# Substitutions at the interface between a nanobody and an ASCH domain-containing protein

Target, an ASCH domain-containing protein from Alphaproteobacteria: MTDPVSSPPSGWESFDRFSFGDSPALADELLGLVIRGIKTGTCWAACDGQQTHIGKLSVVCDGRDQPRVITRTVALEKRRYCDVDEVFAAKEGEGDRSLAYWRGEHERYFRRLNQFSETMELWCEEFAVVFVFPHTH

Starting binder, a nanobody (VHH): EVQLVESGGGLVQPGGSLRLSCVGSGRLRSNFVMGWYRQAPGQEPEFLARITGLGITNYADSVKGRFTISRDLAKSTVYLQMDYLKPEDTAVYYCNAHGGRSSGDAWGQGTQVTVSS

The predicted pose of the binder on its target:
């Protein structure tokens, strides 16, 4: 006897969709971290706008744009770049999960966008996986 | 990958107008933040304008009132309308897309704008 696969939340086809990262390979890598529970956070420059709210359901896609998980935003707050701590950095799940790695990667990213300052504000999101799509062939 | 291709650059007289286009393809999503930047030789890149997936715009003070960003989601295209051009607007203009929440970004190869009599 096998456990049935649960159904995705009703209406999921109309949820906002996104992928992590800027390439198919990185999208697959970061999605893997999400599925394994290692990545439970993400952040972006506050000047780009609030892009979620607590309770919002979103579809996360793989590097081939196929829906793979549904997440719920469980926390959202503004923090300055300089105020991000090792706890949140670990939730982003990237690299060795250290604050030092987080700061190096995010400074490089924000400088590339001409957004960086030590006091720039970030939206810092934490999310939970609420559904994993079954793998199809 | 997201791929961005700018067009519409060229030579224009002071006081003239140009409209730049940036056509996106690949993994570009409608909720990406799209933007325009420019870089003159020997200078750091300068942010000009951005537009969110919901259509909210933001402009650098140096171009506010003269430049207008817009997008056509159906064509995956973002535009920069540049009016009242000045010689100091001479630069290579780059389109950018970034996911914000998704933390990825992509850049076009740029299009040259030269404002000269």
């Amino acid at each position: 006897m096998t456990d049935p696969v649960s159904s995705p939340p009703s209406g999921w086809e109309s949820f906002d969709r996104f992928s992590f990262g800027d390439s198919p390979a990185l999208a697959d890598e970061l999605l893997g971290l999400v599925i394994r529970g290692i990545k439970t956070g993400t952040c972006w420059a506050a000047c780009d706008g609030q892009q979620t709210h607590i309770g919002k359901l979103s579809v996360v896609c793989d590097g081939r744009d196929q829906p793979r998980v549904i997440t719920r935003t469980v926390a959202l707050e503004k923090r300055r770049y300089c105020d991000v701590d090792e706890v949140f950095a670990a939730k982003e799940g990237e690299g060795d999960r250290s604050l030092a790695y987080w700061r190096g990667e995010h400074e490089r990213y924000f400088r590339r966008l001409n957004q960086f300052s030590e006091t720039m504000e970030l939206w810092c999101e934490e999310f939970a996986v609420v559904f994993v799509f079954p793998h199809t062939h | 990958e997201v791929q961005l291709v700018e067009s519409g650059g060229g030579l224009v007289q002071p006081g003239g107008s140009l409209r730049l286009s940036c056509v996106g393809s690949g993994r570009l999503r409608s909720n990406f933040v799209m933007g325009w930047y420019r870089q003159a030789p020997g200078q750091e890149p300068e942010f000009l304008a951005r537009i969110t997936g919901l259509g909210i715009t933001n402009y650098a003070d140096s171009v506010k009132g003269r430049f207008t960003i817009s997008r056509d989601l159906a064509k995956s295209t973002v535009y920069l309308q540049m009016d009242y051009l000045k010689p100091e607007d001479t630069a290579v203009y780059y389109c950018n897309a970034h996911g914000g929440r998704s933390s990825g970004d992509a850049w076009g190869q740029g299009t040259q704008v030269t404002v000269s009599s």

The site spans three regions of the target. The loop from R17 to D22, together with D65, faces the binder's CDR1 and part of its CDR3. Target residues T42, W44, Q51, T52, S58 and E125 surround a CDR3 side chain. Target D48 and the largely helical stretch from Y109 to N114 meet residues from the binder's loops and framework. Numbering is sequential along each chain and follows no antibody scheme.

All structures and outcomes are computed rather than measured, with each effect judged by comparing predicted interfaces. Every design makes one substitution in the best design so far and is compared with it.

## CDR1 and CDR3 along the target's R17–D22 loop

The first design, R29→V in CDR1, leaves predicted binding about the same. The arginine packs against target R17 and F18, hydrogen-bonds to S19 and forms a salt bridge with D65, whereas valine only grazes R17. Binder G104 meanwhile gains a backbone hydrogen bond with target G21. The arginine's contacts may be worth little, or may be offset by this adjustment. The starting design is retained.

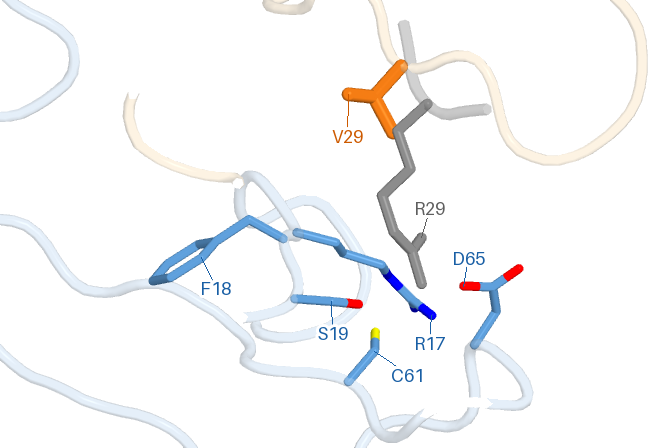
R29→V beside target R17, F18, S19 and D65, with the old side chain in gray, the new one in orange and target residues in blue. Here and below, any dashes link polar atoms that lie close in one sampled model; the discussion ignores those that don't recur across predictions.

In CDR3, S102→L brings a predicted loss. Serine lies against target F18 and hydrogen-bonds to the backbones of S19 and G21. Leucine gives up these contacts and settles among target C43, H106, Y109 and F110, while binder R101 loses its hold on target Q51. The new, largely aromatic surroundings suit leucine, but apparently do not make up for leaving the target loop.

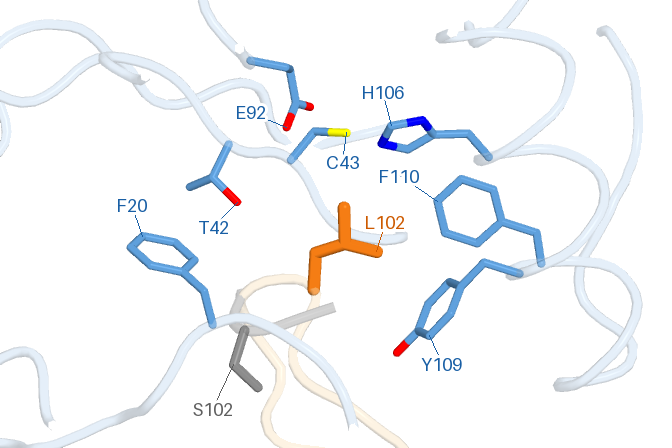
S102→L with target C43, H106, Y109 and F110.

## The centre of CDR3

R101→G produces a large predicted loss. The arginine packs against target F18, W44, Q51 and T52, hydrogen-bonds to S58 and pairs with E125, while its backbone bonds to T42 and Q51. With glycine, the binder cannot be placed reliably on the target. A likely reason is that one long side chain supplies both packing and a matched charge, and glycine offers neither.

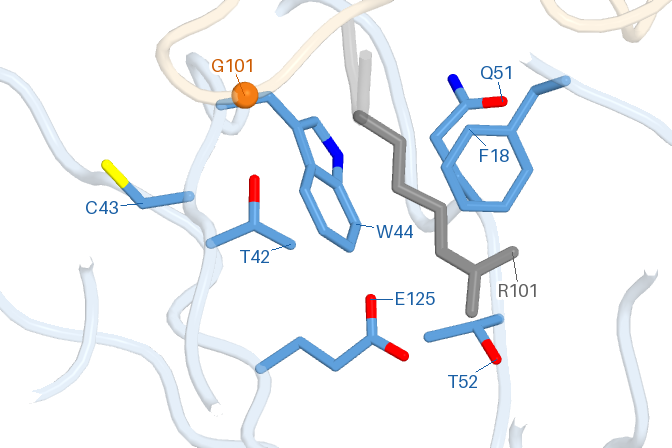
R101→G with target F18, W44, Q51, T52 and E125.

A large predicted loss also follows H98→M. Histidine hydrogen-bonds to target D48 and rests against both D48 and L113. The methionine design has no dependable docked arrangement, so its contacts cannot be interpreted. A flexible, nonpolar chain may be a poor replacement for a compact polar ring between an acid and a leucine.

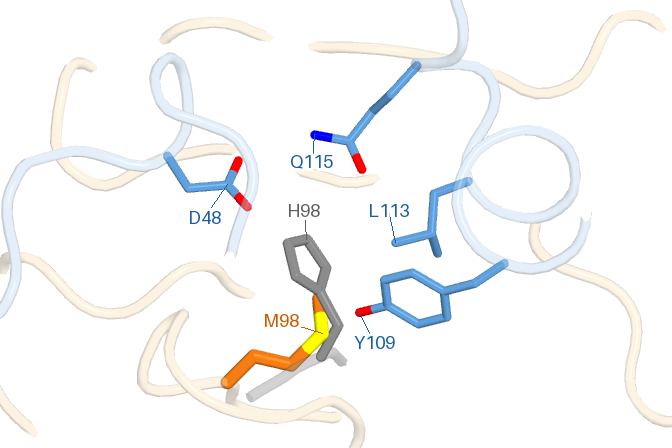
H98→M with target D48, Y109, L113 and Q115.

With S102→Q, the prediction is essentially unchanged, and the substitution is not kept. Glutamine trades serine's contact with target F18 for packing along S19 and F20. It preserves the backbone-to-backbone hydrogen bond with target G21 and adds a side-chain bond to the same residue. The contrast with leucine suggests that a longer side chain is tolerated if position 102 stays paired with this loop.

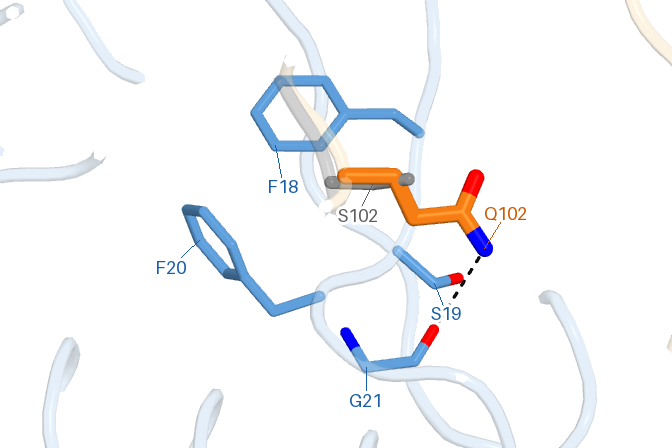
S102→Q with target F18, S19, F20 and G21.

The R101→N design shows a large predicted loss. The network that arginine forms with target W44, S58, E125 and their neighbours gives way to an uncertain placement of the whole binder. Asparagine can form hydrogen bonds, but it is short and neutral, so polarity alone seems insufficient here.

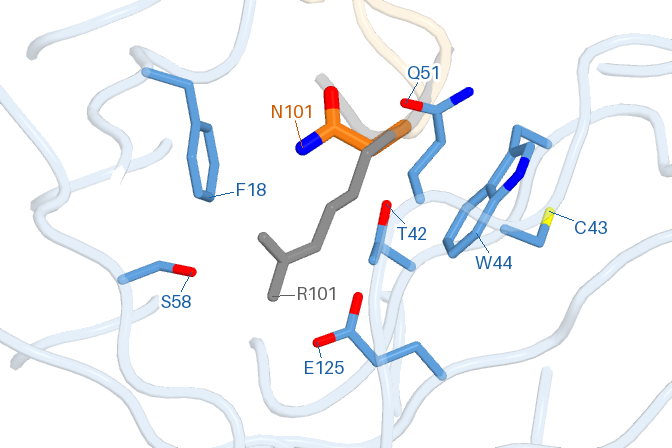
R101→N with target F18, W44, Q51, S58 and E125.

## Arginines across the three loops

R27→N in CDR1 gives neither a predicted gain nor a loss. Arginine forms a salt bridge with target D65 and hydrogen-bonds to S19 and the backbones of D62 and G63. Asparagine touches only D65, through packing and a hydrogen bond, while new contacts appear elsewhere, including binder T52 against target D48. As at binder position 29, this salt bridge appears individually dispensable. The starting sequence remains the best design so far.

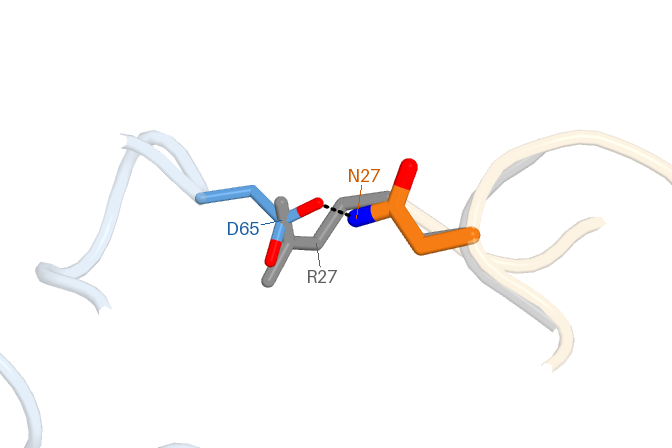
R27→N with target D65, the old binder laid onto the new pose.

For R101→I, the result is a large predicted loss. Isoleucine lies against target H106 and Y109, having left the arginine's partners around W44 and E125. Next door, binder S102 loses its contacts with target F18 and S19. Together with glycine and asparagine, this suggests that the pocket calls for arginine's combination of reach, hydrogen bonding and positive charge.

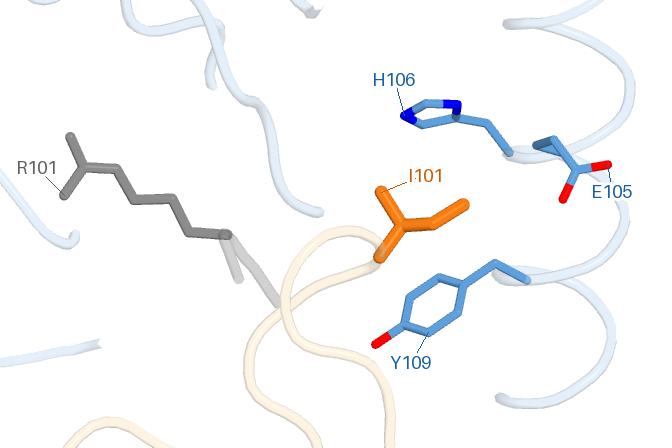
R101→I with target E105, H106 and Y109, the old binder laid onto the new pose.

In CDR2, R50→L leads to a predicted loss. The arginine forms a salt bridge with target D48, whereas leucine finds no lasting contact. Removing a countercharge beside that acid is the probable cost. Salt bridges thus seem to differ in value, since removing either of those to target D65 is tolerated.

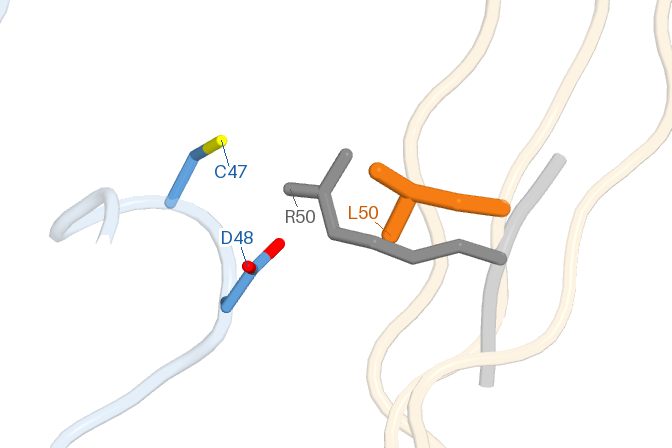
R50→L with target C47 and D48.

## Contacts around target R112 and F18

D105→Q in CDR3 makes no appreciable difference to predicted binding and is not carried forward. Aspartate pairs with target R112 and packs against Y109 and L113, but also sits near the like-charged D22. Glutamine keeps the packing and hydrogen-bonds to the backbone of target Y109. Giving up an attraction and a repulsion together may roughly balance out.

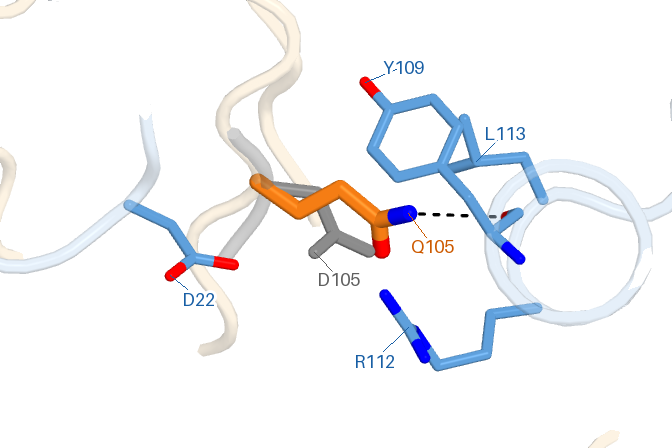
D105→Q with target D22, Y109, R112 and L113.

N31→F in CDR1 yields a predicted gain and becomes the best design so far. Asparagine only brushes target R17 and F18, whereas phenylalanine packs against F18, a plausible benefit of bringing two aromatic rings together. Binder R29 gives up its own contact with that ring, and binder R50 gains contacts with target L113 and Q115. Part of the effect may therefore come from a wider adjustment.

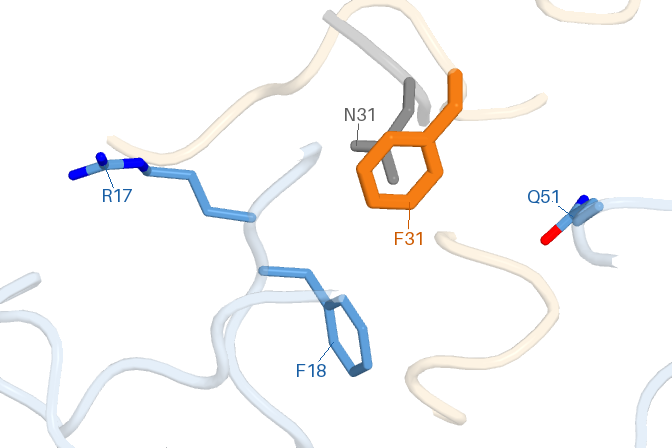
N31→F with target R17, F18 and Q51.

On this new background, D105→K causes a large predicted loss. Lysine puts a positive charge beside target R112, replacing the salt bridge, and no longer packs against Y109 or L113. Backbone hydrogen bonds from CDR3 to target T42, G21 and Y109 also disappear. Because neutral glutamine is tolerated, repulsion and the unsettled loop are likelier causes than the missing salt bridge alone.

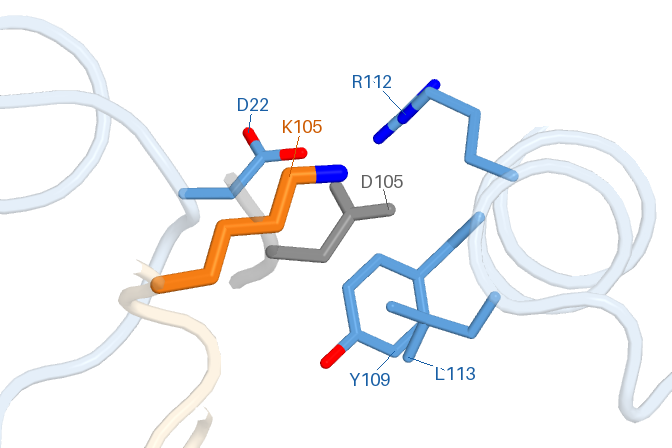
D105→K with target D22, Y109, R112 and L113.

## The CDR3 backbone and its base

A predicted gain comes with S102→G, which joins F31 in the best design so far. Glycine loses serine's packing against target F18, but keeps the backbone bond with G21 and adds one to T42. The backbone bond to target Q51 passes from binder R101 to G100. Having no side chain may let the loop fit more closely. Across leucine, glutamine and glycine, only the variant that abandons target G21 fares worse.

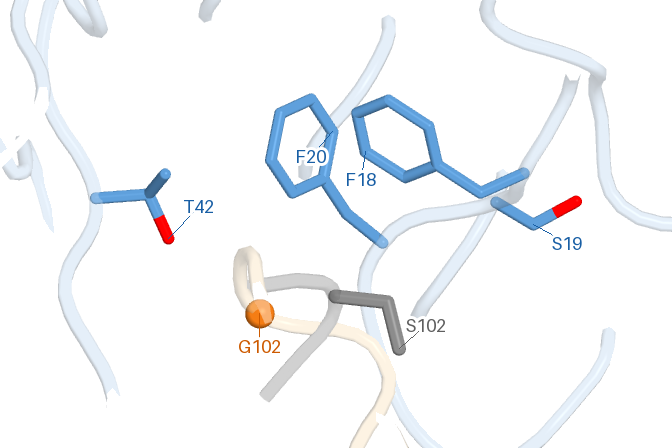
S102→G with target F18, S19, F20 and T42.

H98→Y results in a predicted loss. Tyrosine retains histidine's hydrogen bond to target D48 and its packing against L113, and adds packing against D48 and a bond to Q115. Binder R29 loses a bond to target R17, but the contacts do not readily explain the outcome. With methionine also disfavored, histidine's size and shape may simply fit better.

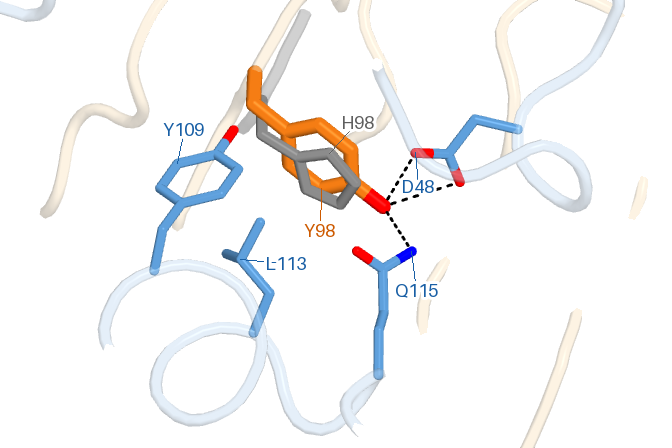
H98→Y with target D48, Y109, L113 and Q115.

The G100→P design registers a predicted loss. Glycine's backbone hydrogen-bonds to target Q51, whereas proline leans on F18. Binder R101 recovers a bond to target Q51, but binder G102 loses its bonds to target G21 and T42. Proline restricts the backbone and lacks an amide hydrogen, which probably disturbs the loop shape supporting these bonds.

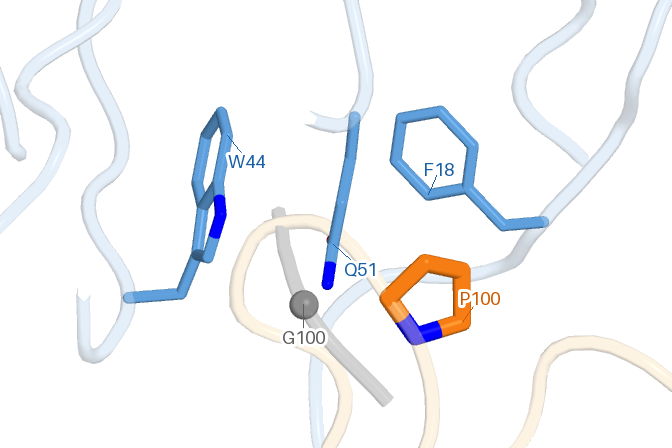
G100→P with target F18, W44 and Q51.

S103→G likewise gives a predicted loss. Serine's hydrogen bond to the backbone of target S19 is replaced by a backbone bond to Y109. Binder G104 also bonds to target Y109, while binder G100 and G102 lose their bonds to target Q51 and T42, respectively. The serine may help hold the loop in register, so glycine's benefit at position 102 does not extend to its neighbour.

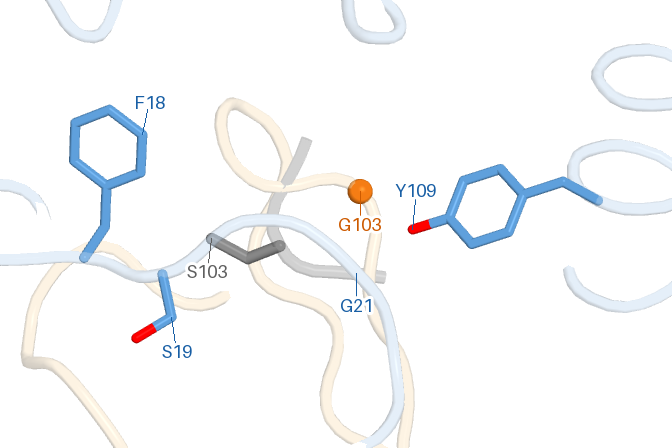
S103→G with target F18, S19, G21 and Y109.

## The edge of CDR2

L54→D delivers a predicted gain and is carried forward. Neither leucine nor aspartate makes a persistent target contact, so no direct interaction accounts for it. Elsewhere, binder S30 gains contacts with target F18 and S19, and binder F32 packs against target D48. Hydrogen bonds from binder R29, R50 and H98 to target R17, L113 and D48, respectively, are lost. An indirect effect on how the loops sit is possible.

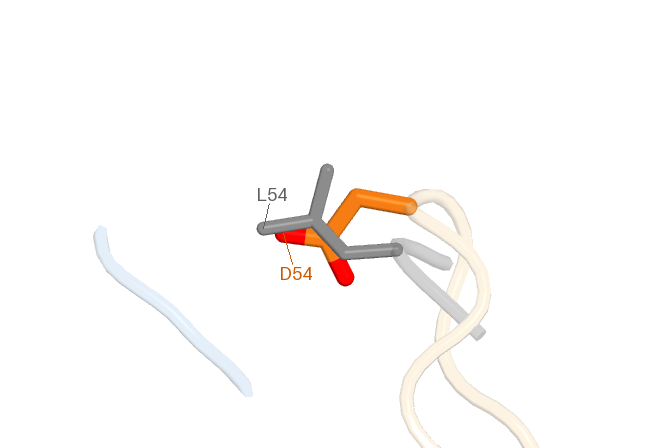
L54→D, with no target residue close enough to be drawn.

## The assembled interface

The best design overall combines N31→F, L54→D and S102→G, for a large predicted gain over the start and a confidently modelled interface.

Final sequence: EVQLVESGGGLVQPGGSLRLSCVGSGRLRSFFVMGWYRQAPGQEPEFLARITGDGITNYADSVKGRFTISRDLAKSTVYLQMDYLKPEDTAVYYCNAHGGRGSGDAWGQGTQVTVSS

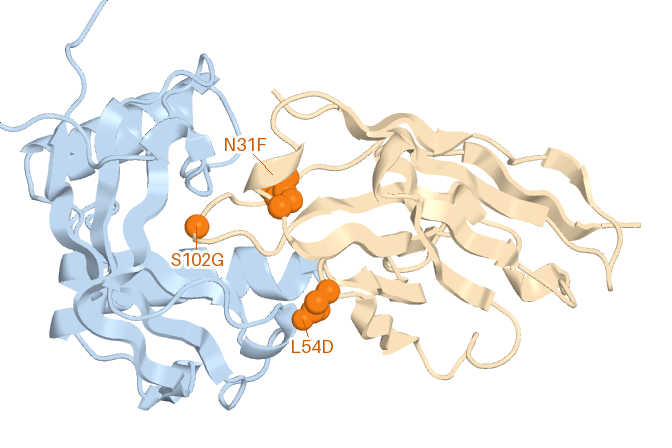
The whole final complex, with the target in pale blue, the binder in pale orange and side chains that differ from the start as orange spheres.

The predictions favor a binder anchored by R101, which packs against target F18 and W44 and reaches S58 and E125. They also favor histidine at binder position 98, beside target L113, and arginine at 50, paired with target D48. Around the anchor, glycines at 100 and 102 and serine at 103 appear to let CDR3 hydrogen-bond closely to the target. Phenylalanine at 31 and aspartate at 54 are preferred too, although neither is among the steady contacts of the final model.

There is more latitude at binder positions 27 and 29, where either arginine can be replaced singly, and at 105, which accepts aspartate or neutral glutamine. The predictions disfavor a short or nonpolar residue at 101, methionine or tyrosine at 98, leucine at 50 or 102, proline at 100, glycine at 103, and a positive charge at 105 facing target R112.